Target, a YtkA-like domain-containing protein from a viral metagenome: MANSYLKGQTIKIEGRFSENGTAVDPAIVYVRTLNPANVAVDHAYGALPNDVTKVAAGHYRYDLLLDVSGTWTYRVEGAGTHVTAMEGVVTAHAPAWALW

Starting binder, a nanobody numbered sequentially along its chain: QVQLQESGGGLVQAGGSLRLSCAASGSDFIILFMGWYRQAPGKEREFVAGIDNNGTLFYADSVKGRFTISRDNDTVYLQMNSLKPEDTAVYYCAAHVLETGGPPRLREYWGQGTQVTVSS

The two are predicted to dock like this:
Amino acid sequence: MANSYLKGQTIKIEGRFSENGTAVDPAIVYVRTLNPANVAVDHAYGALPNDVTKVAAGHYRYDLLLDVSGTWTYRVEGAGTHVTAMEGVVTAHAPAWALW
Amino acid sequence: QVQLQESGGGLVQAGGSLRLSCAASGSDFIILFMGWYRQAPGKEREFVAGIDNNGTLFYADSVKGRFTISRDNDTVYLQMNSLKPEDTAVYYCAAHVLETGGPPRLREYWGQGTQVTVSS
Repeated sequence: MANSYLKGQTIKIEGRFSENGTAVDPAIVYVRTLNPANVAVDHAYGALPNDVTKVAAGHYRYDLLLDVSGTWTYRVEGAGTHVTAMEGVVTAHAPAWALW
Repeated sequence: QVQLQESGGGLVQAGGSLRLSCAASGSDFIILFMGWYRQAPGKEREFVAGIDNNGTLFYADSVKGRFTISRDNDTVYLQMNSLKPEDTAVYYCAAHVLETGGPPRLREYWGQGTQVTVSS
């Protein structure tokens, strides 16, 4: 995954969960995002507004809008029956024209 | 914040039945998942059964077919049938809730635990 984008872009955050090469669905799947202004939001599969989707067994997706310039941190977590986590960092750059 | 109140544990002979309940109370929350975990002396805590916000049921292989989980509003029940000595443990209710009094935040709450003892 590229780690540098423009403000206003949407990126796909994906999580895949498996045991011994076989896809598994944790009881709880969620994506935590921390925006450049230190605002943390949790996005849970099965919770309104239904912004975390299940693509296939063990495969989940959240589309993150990078609406603030700076460094974003995210985690994709499984909990309950299968406890696991993965993290990523991306940077959203201000458009060149915004410097004018 | 959320509080969990457990009840229904006790002593039962092998082959018997028990029913556990767990009620959640508090304000500004939506329960996404409630379930039961158990821990026997000298062993790690393990998942037993749970139910999510859509009514999807989850069972550990070791209890499937013998235990039934159900939910009524903010209360979850675990019907335990055909109990075995191996089921002896402290049973903990847990809830994963979405707190809605600000930016959505997922929190995990645990009950105090209730002892289940199955004698041979």

The site on the target combines strand residues A27, I28, Y30, R32, V39 to D42, A44 and A79 with loop residues Y45 to A47, G80 and T81. Much of it is small or nonpolar, with charges at R32 and D42. The nanobody meets it with all three CDR loops and framework residues Y37 and F47.

Every structure and outcome here is computed, with no measured affinity behind it. Each candidate changes the template, meaning the best design so far, and is compared with it.

Does P104R, in CDR3, strengthen binding to the target? No, predicted binding stays about the same. The proline's backbone hydrogen-bonds to the backbone of target D42, and arginine preserves that bond. It also hydrogen-bonds to the backbone of target L48 and rests against P49, but these additions bring no clear benefit. The template keeps P104.

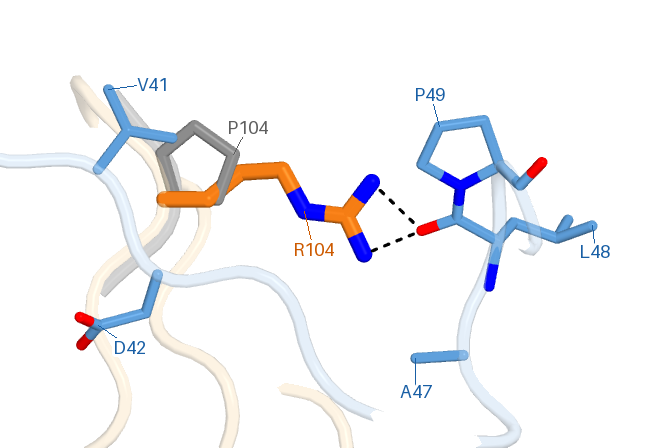
P104R beside target D42, L48 and P49, with the old side chain gray, the new one orange and target residues blue. In every panel, a dashed line is a polar contact in that particular model; the text follows the consensus of the predictions, so the two can differ.

How does F33I, in CDR1, alter the interaction? The predicted interaction is diminished. Phenylalanine lies against target A27 and I28, whereas the isoleucine candidate cannot be placed with confidence. Isoleucine is also hydrophobic, but it is shorter and branches next to the backbone, so it may fit this patch poorly. F33 stays.

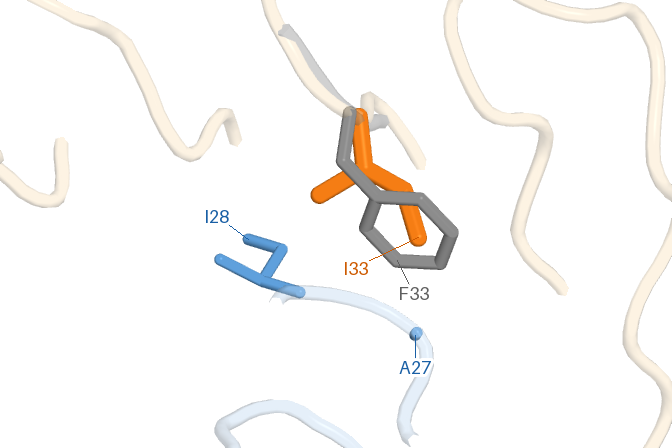
F33I with target A27 and I28.

Does F33M undermine what the template already does well? No, it is predicted to keep pace. Methionine covers target A27 and I28 just as phenylalanine does. An aromatic ring therefore seems dispensable, provided the side chain has enough nonpolar reach. With nothing gained, the template retains F33.

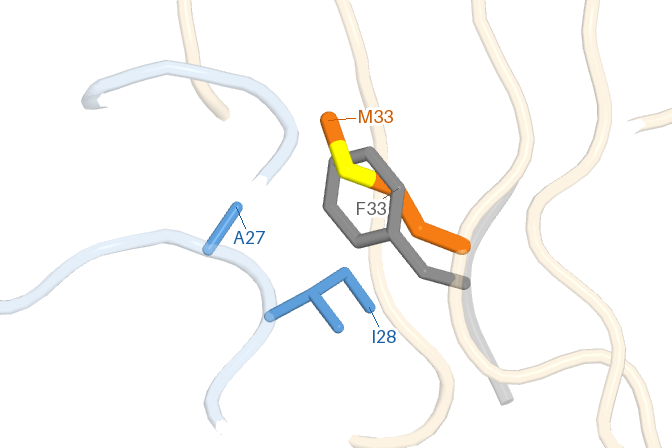
F33M with target A27 and I28.

Does H96R, in CDR3, render the binder less effective? Yes, less effective by prediction. Histidine sits against target I28, and with arginine there is no reliable model of the complex. A long, charged side chain is plausibly a poor substitute for a compact ring beside this hydrophobic residue. H96 remains.

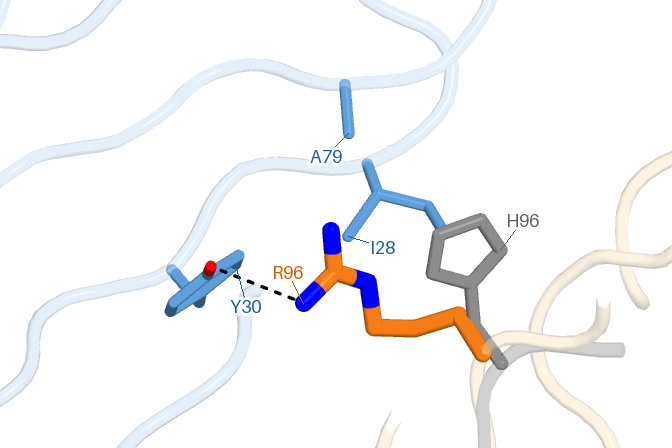
H96R near target I28, Y30 and A79.

Does L32T, in CDR1, tighten binding? No, computed binding is much the same. Leucine only grazes target A44 and A47, and the smaller, more polar threonine does likewise. In this template the position seems to have little contact to lose. The change is not adopted.

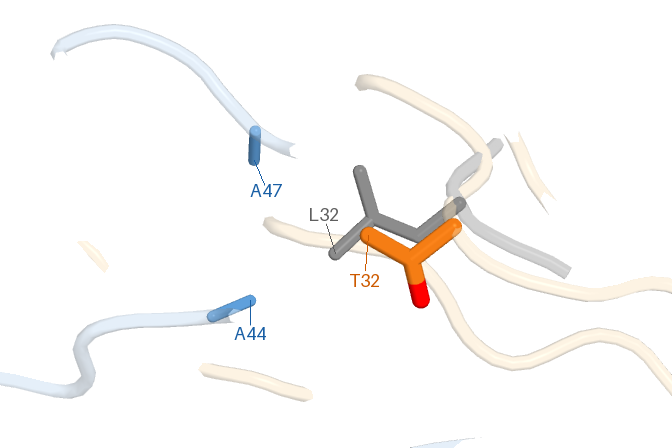
L32T with target A44 and A47.

What does L106V, in CDR3, do to the interaction? The modelled interaction is enhanced. Like leucine, valine nestles against target Y30 and D42 and makes a backbone hydrogen bond to D42. The difference appears elsewhere, as binder L32 now packs against target A44. The shorter side chain may let the nanobody settle closer. L106V enters the template.

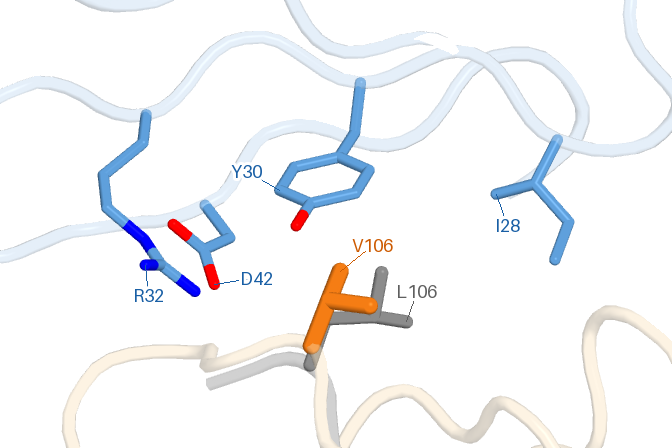
L106V among target I28, Y30, R32 and D42.

Does L32D undercut the template's hold on the target? Yes, the predicted hold is far weaker. Leucine now rests on target A44, and the aspartate candidate has no dependable docked position. Neutral threonine was tolerated in the earlier template, so the likely problem is a charge that must shed water beside a nonpolar surface. L32 stays.

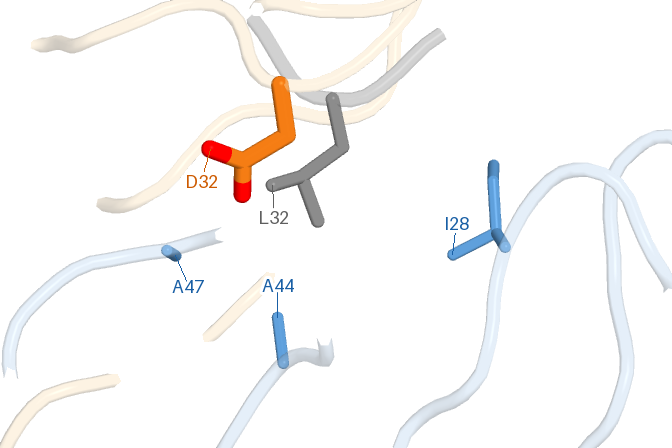
L32D near target I28, A44 and A47.

Does N53I, in CDR2, make the binder less effective? No, it is predicted to be more effective. Asparagine merely brushes target G46, while isoleucine packs against both G46 and A47. Glycine and alanine leave a shallow surface that a hydrophobic side chain can cover, which probably explains the gain. The template now carries N53I along with L106V.

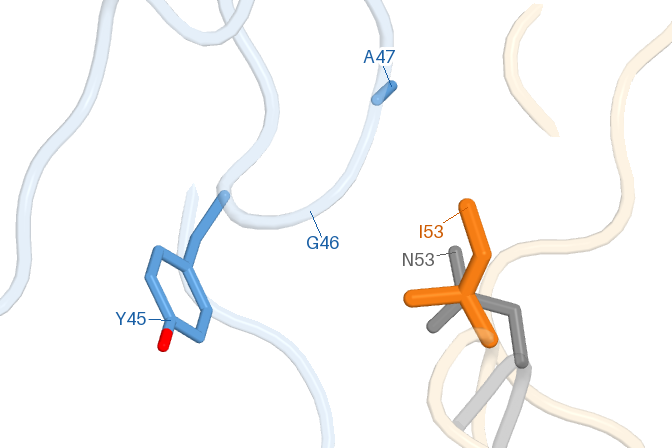
N53I beside target Y45, G46 and A47.

Does V106I strengthen binding? No, predicted binding gets weaker. Isoleucine keeps valine's packing on target Y30 and D42 and its backbone hydrogen bond to D42, so the contacts do not explain the loss. Since valine also outperforms leucine, room for an extra carbon may be limited. V106 is retained.

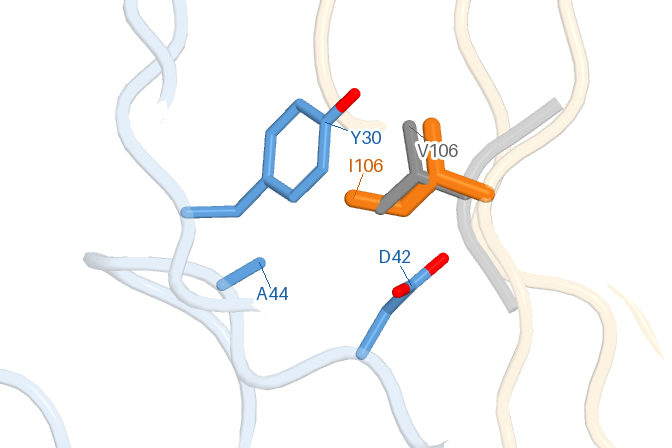
V106I with target Y30, D42 and A44.

How does D52E, in CDR2, affect the interaction? The computed interaction is diminished. Aspartate only skims target A27, and the longer glutamate skims both P26 and A27 without forming a firm contact. It may simply carry a negative charge further toward a surface that offers it no partner. The template keeps D52.

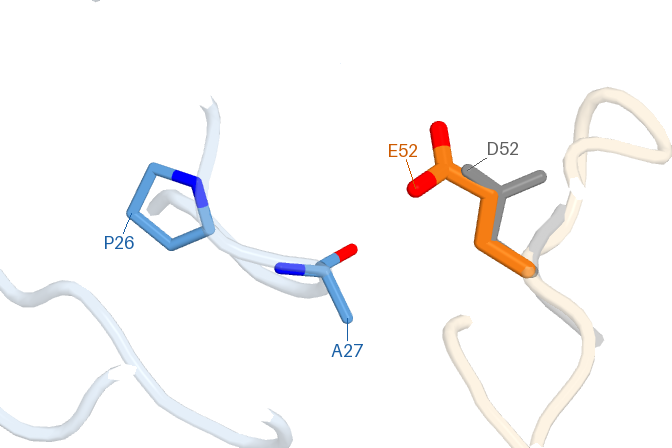
D52E with target P26 and A27.

Does N54Q, in CDR2, undermine the template? No, it holds level in the prediction. Asparagine makes glancing contact with target Y45, and glutamine extends this to G46, just as lightly. Both amides seem to sit at the rim of the interface, where extra length matters little. N54 remains.

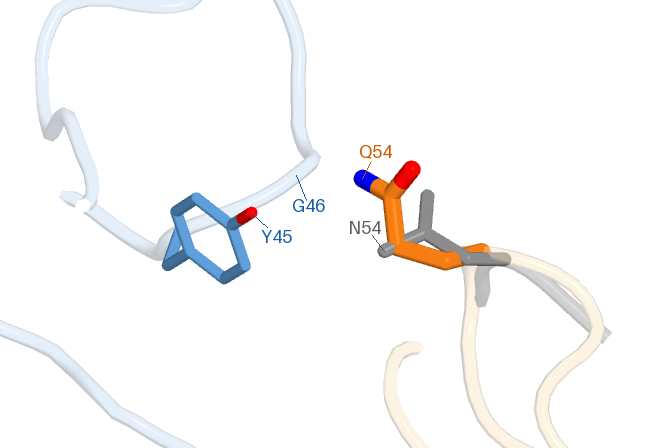
N54Q with target Y45 and G46.

Does P104R render the present template less effective? No, it is predicted to be about equally effective. Proline here packs against target V41 as well as bonding backbone to backbone with D42. Arginine keeps the D42 bond, gives up the V41 packing and hydrogen-bonds to the backbone of target L48. The trade appears even, and P104 stays.

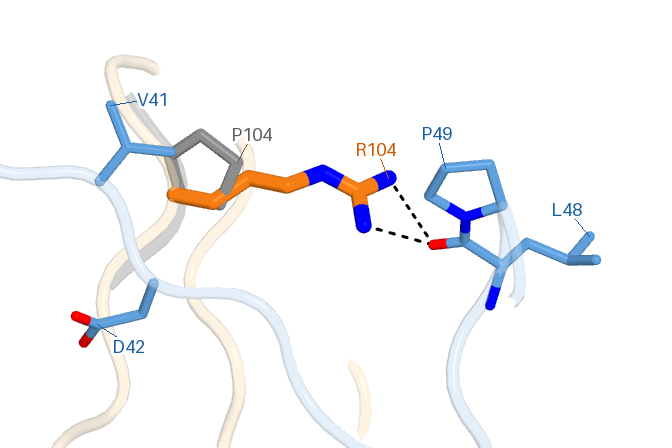
P104R among target V41, D42, L48 and P49.

Does V106D improve binding? No, predicted binding gets far weaker. Valine lies against target Y30 and D42, and no trustworthy arrangement emerges with aspartate. In the template's geometry, the change would replace nonpolar packing with a carboxylate next to the target's own D42. Charge repulsion and the cost of burial are both likely penalties. V106 stays.

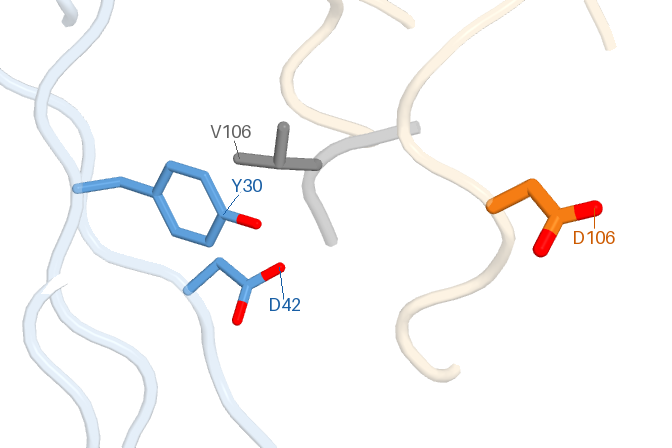
V106D laid onto the template's pose, with target Y30 and D42.

How does D52N alter the interaction? The predicted interaction is enhanced. Where aspartate hardly reaches target A27, asparagine hydrogen-bonds to its backbone, and binder L32 gains packing on target I28. Asparagine is about the same size but is neutral and can donate a hydrogen bond, which may be what both aspartate and glutamate lack. D52N joins N53I and L106V in the template.

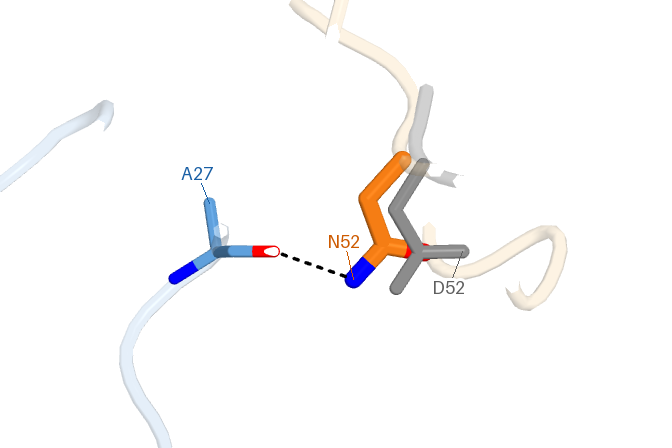
D52N with target A27.

Does P103Y, in CDR3, detract from what the template does well? No, by prediction it keeps pace. Proline lightly touches target V39, A40 and V41, while the tyrosine ring packs against the two valines. That fuller contact brings no clear advantage, and the contacts alone do not say why. P103 is kept.

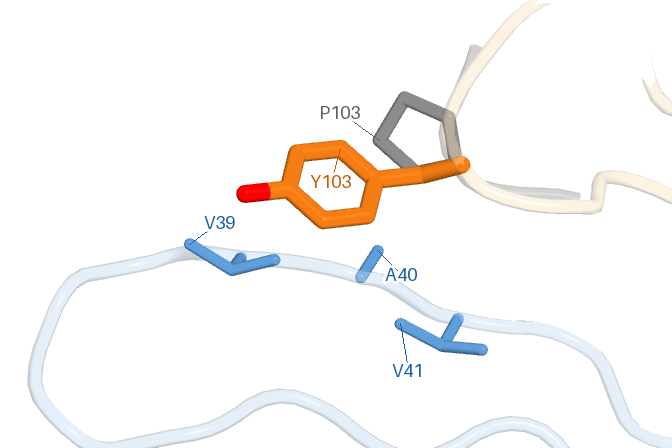
P103Y with target V39, A40 and V41.

Does I53Q leave the binder less effective? Yes, the modelled binder is less effective. Isoleucine covers target G46 and A47. Glutamine still meets G46 and adds a hydrogen bond to the backbone of Y45, but it loses the packing on A47. With both asparagine and glutamine trailing isoleucine, nonpolar coverage seems worth more here than a polar bond. I53 stays.

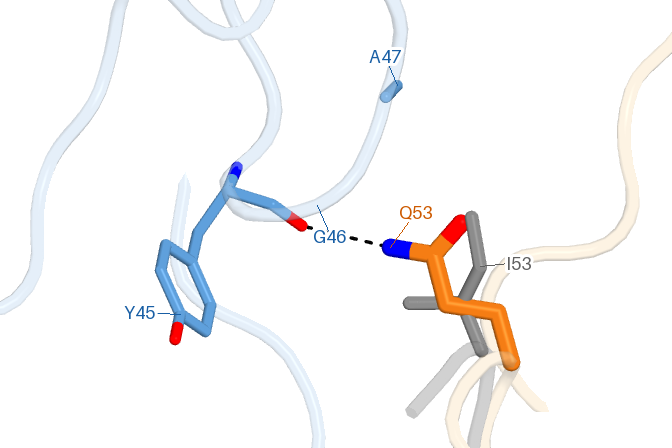
I53Q beside target Y45, G46 and A47.

Does P104R strengthen binding now that the template carries N52? No, predicted binding stays about the same. Arginine again preserves the backbone bond to target D42 and exchanges V41 packing for a hydrogen bond to the L48 backbone. Elsewhere, binder I30 gains contact with target A47, while binder F33 loses target G80 and binder R105 loses its packing on target A40. These shifts seem to cancel, and P104 remains.

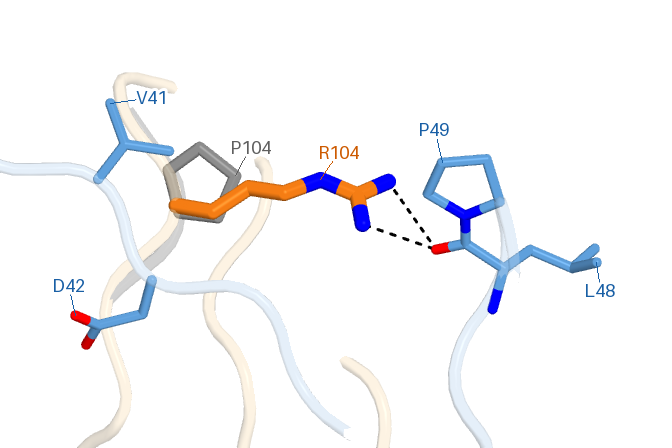
P104R with target V41, D42, L48 and P49.

What effect does F33Y have on the interaction? It leaves the predicted interaction essentially unaltered. Phenylalanine in this template touches target A27, I28 and G80, and tyrosine keeps A27 and I28 but not G80. As with methionine, covering A27 and I28 appears to be enough, and the hydroxyl adds no evident benefit. The template keeps F33.

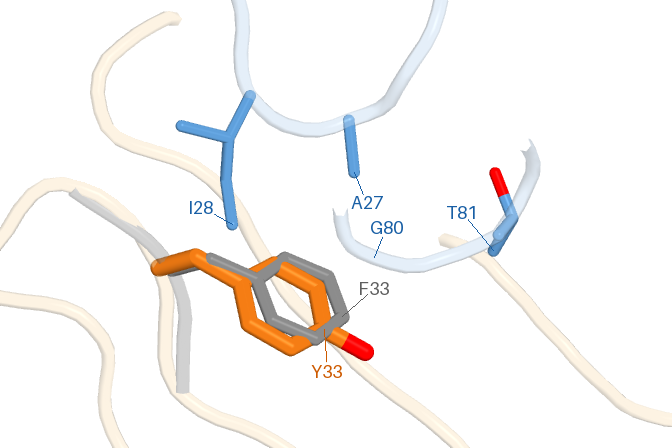
F33Y among target A27, I28, G80 and T81.

The best design overall carries D52N, N53I and L106V. It is predicted to bind far better than the starting nanobody, with moderate confidence in the modelled interface.

Its sequence is: QVQLQESGGGLVQAGGSLRLSCAASGSDFIILFMGWYRQAPGKEREFVAGININGTLFYADSVKGRFTISRDNDTVYLQMNSLKPEDTAVYYCAAHVLETGGPPRVREYWGQGTQVTVSS

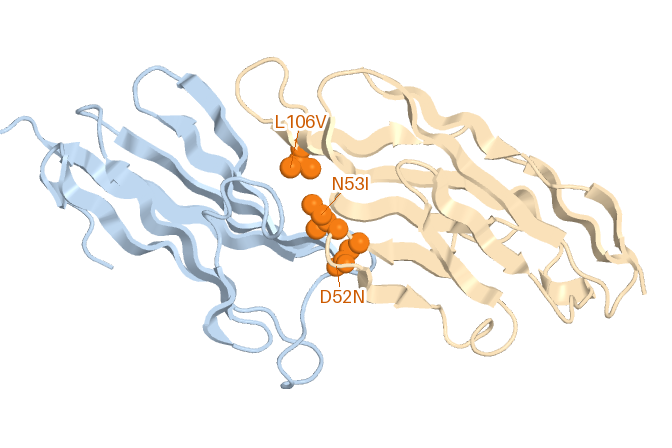
The whole final complex, with the target pale blue, the binder pale orange and the side chains that differ from the start as orange spheres.

What does this target want from a binder? The predictions favor nonpolar coverage of its small and hydrophobic residues, supported by hydrogen bonds involving the backbone. Target A27 and I28 draw in binder L32, F33, F58 and H96. Position 33 accepts phenylalanine, methionine or tyrosine, and position 32 suits an uncharged residue, with leucine also reaching target A44. In CDR2, the preference is for a short, neutral amide at 52 to bond with the backbone of target A27, and a hydrophobic isoleucine at 53 to cover target G46 and A47.

Around target D42, the favored arrangement has a compact valine at binder 106, which also packs on target Y30, along with backbone hydrogen bonds from 104 and 106 and a salt bridge from R105. That arginine also lies near the like charge of target R32, and its contribution is untested. The same goes for the framework contacts, in which binder Y37 hydrogen-bonds to the backbone of target G80 and binder F47 packs on T81.

The predictions count most heavily against aspartate at binder 32 or 106. They also disfavor acids at 52, polar amides at 53, isoleucine at 33, arginine at 96, and leucine or isoleucine in place of valine at 106. The larger side chains tried at 54, 103 and 104 are tolerated, but their extra reach brings no clear gain in predicted binding.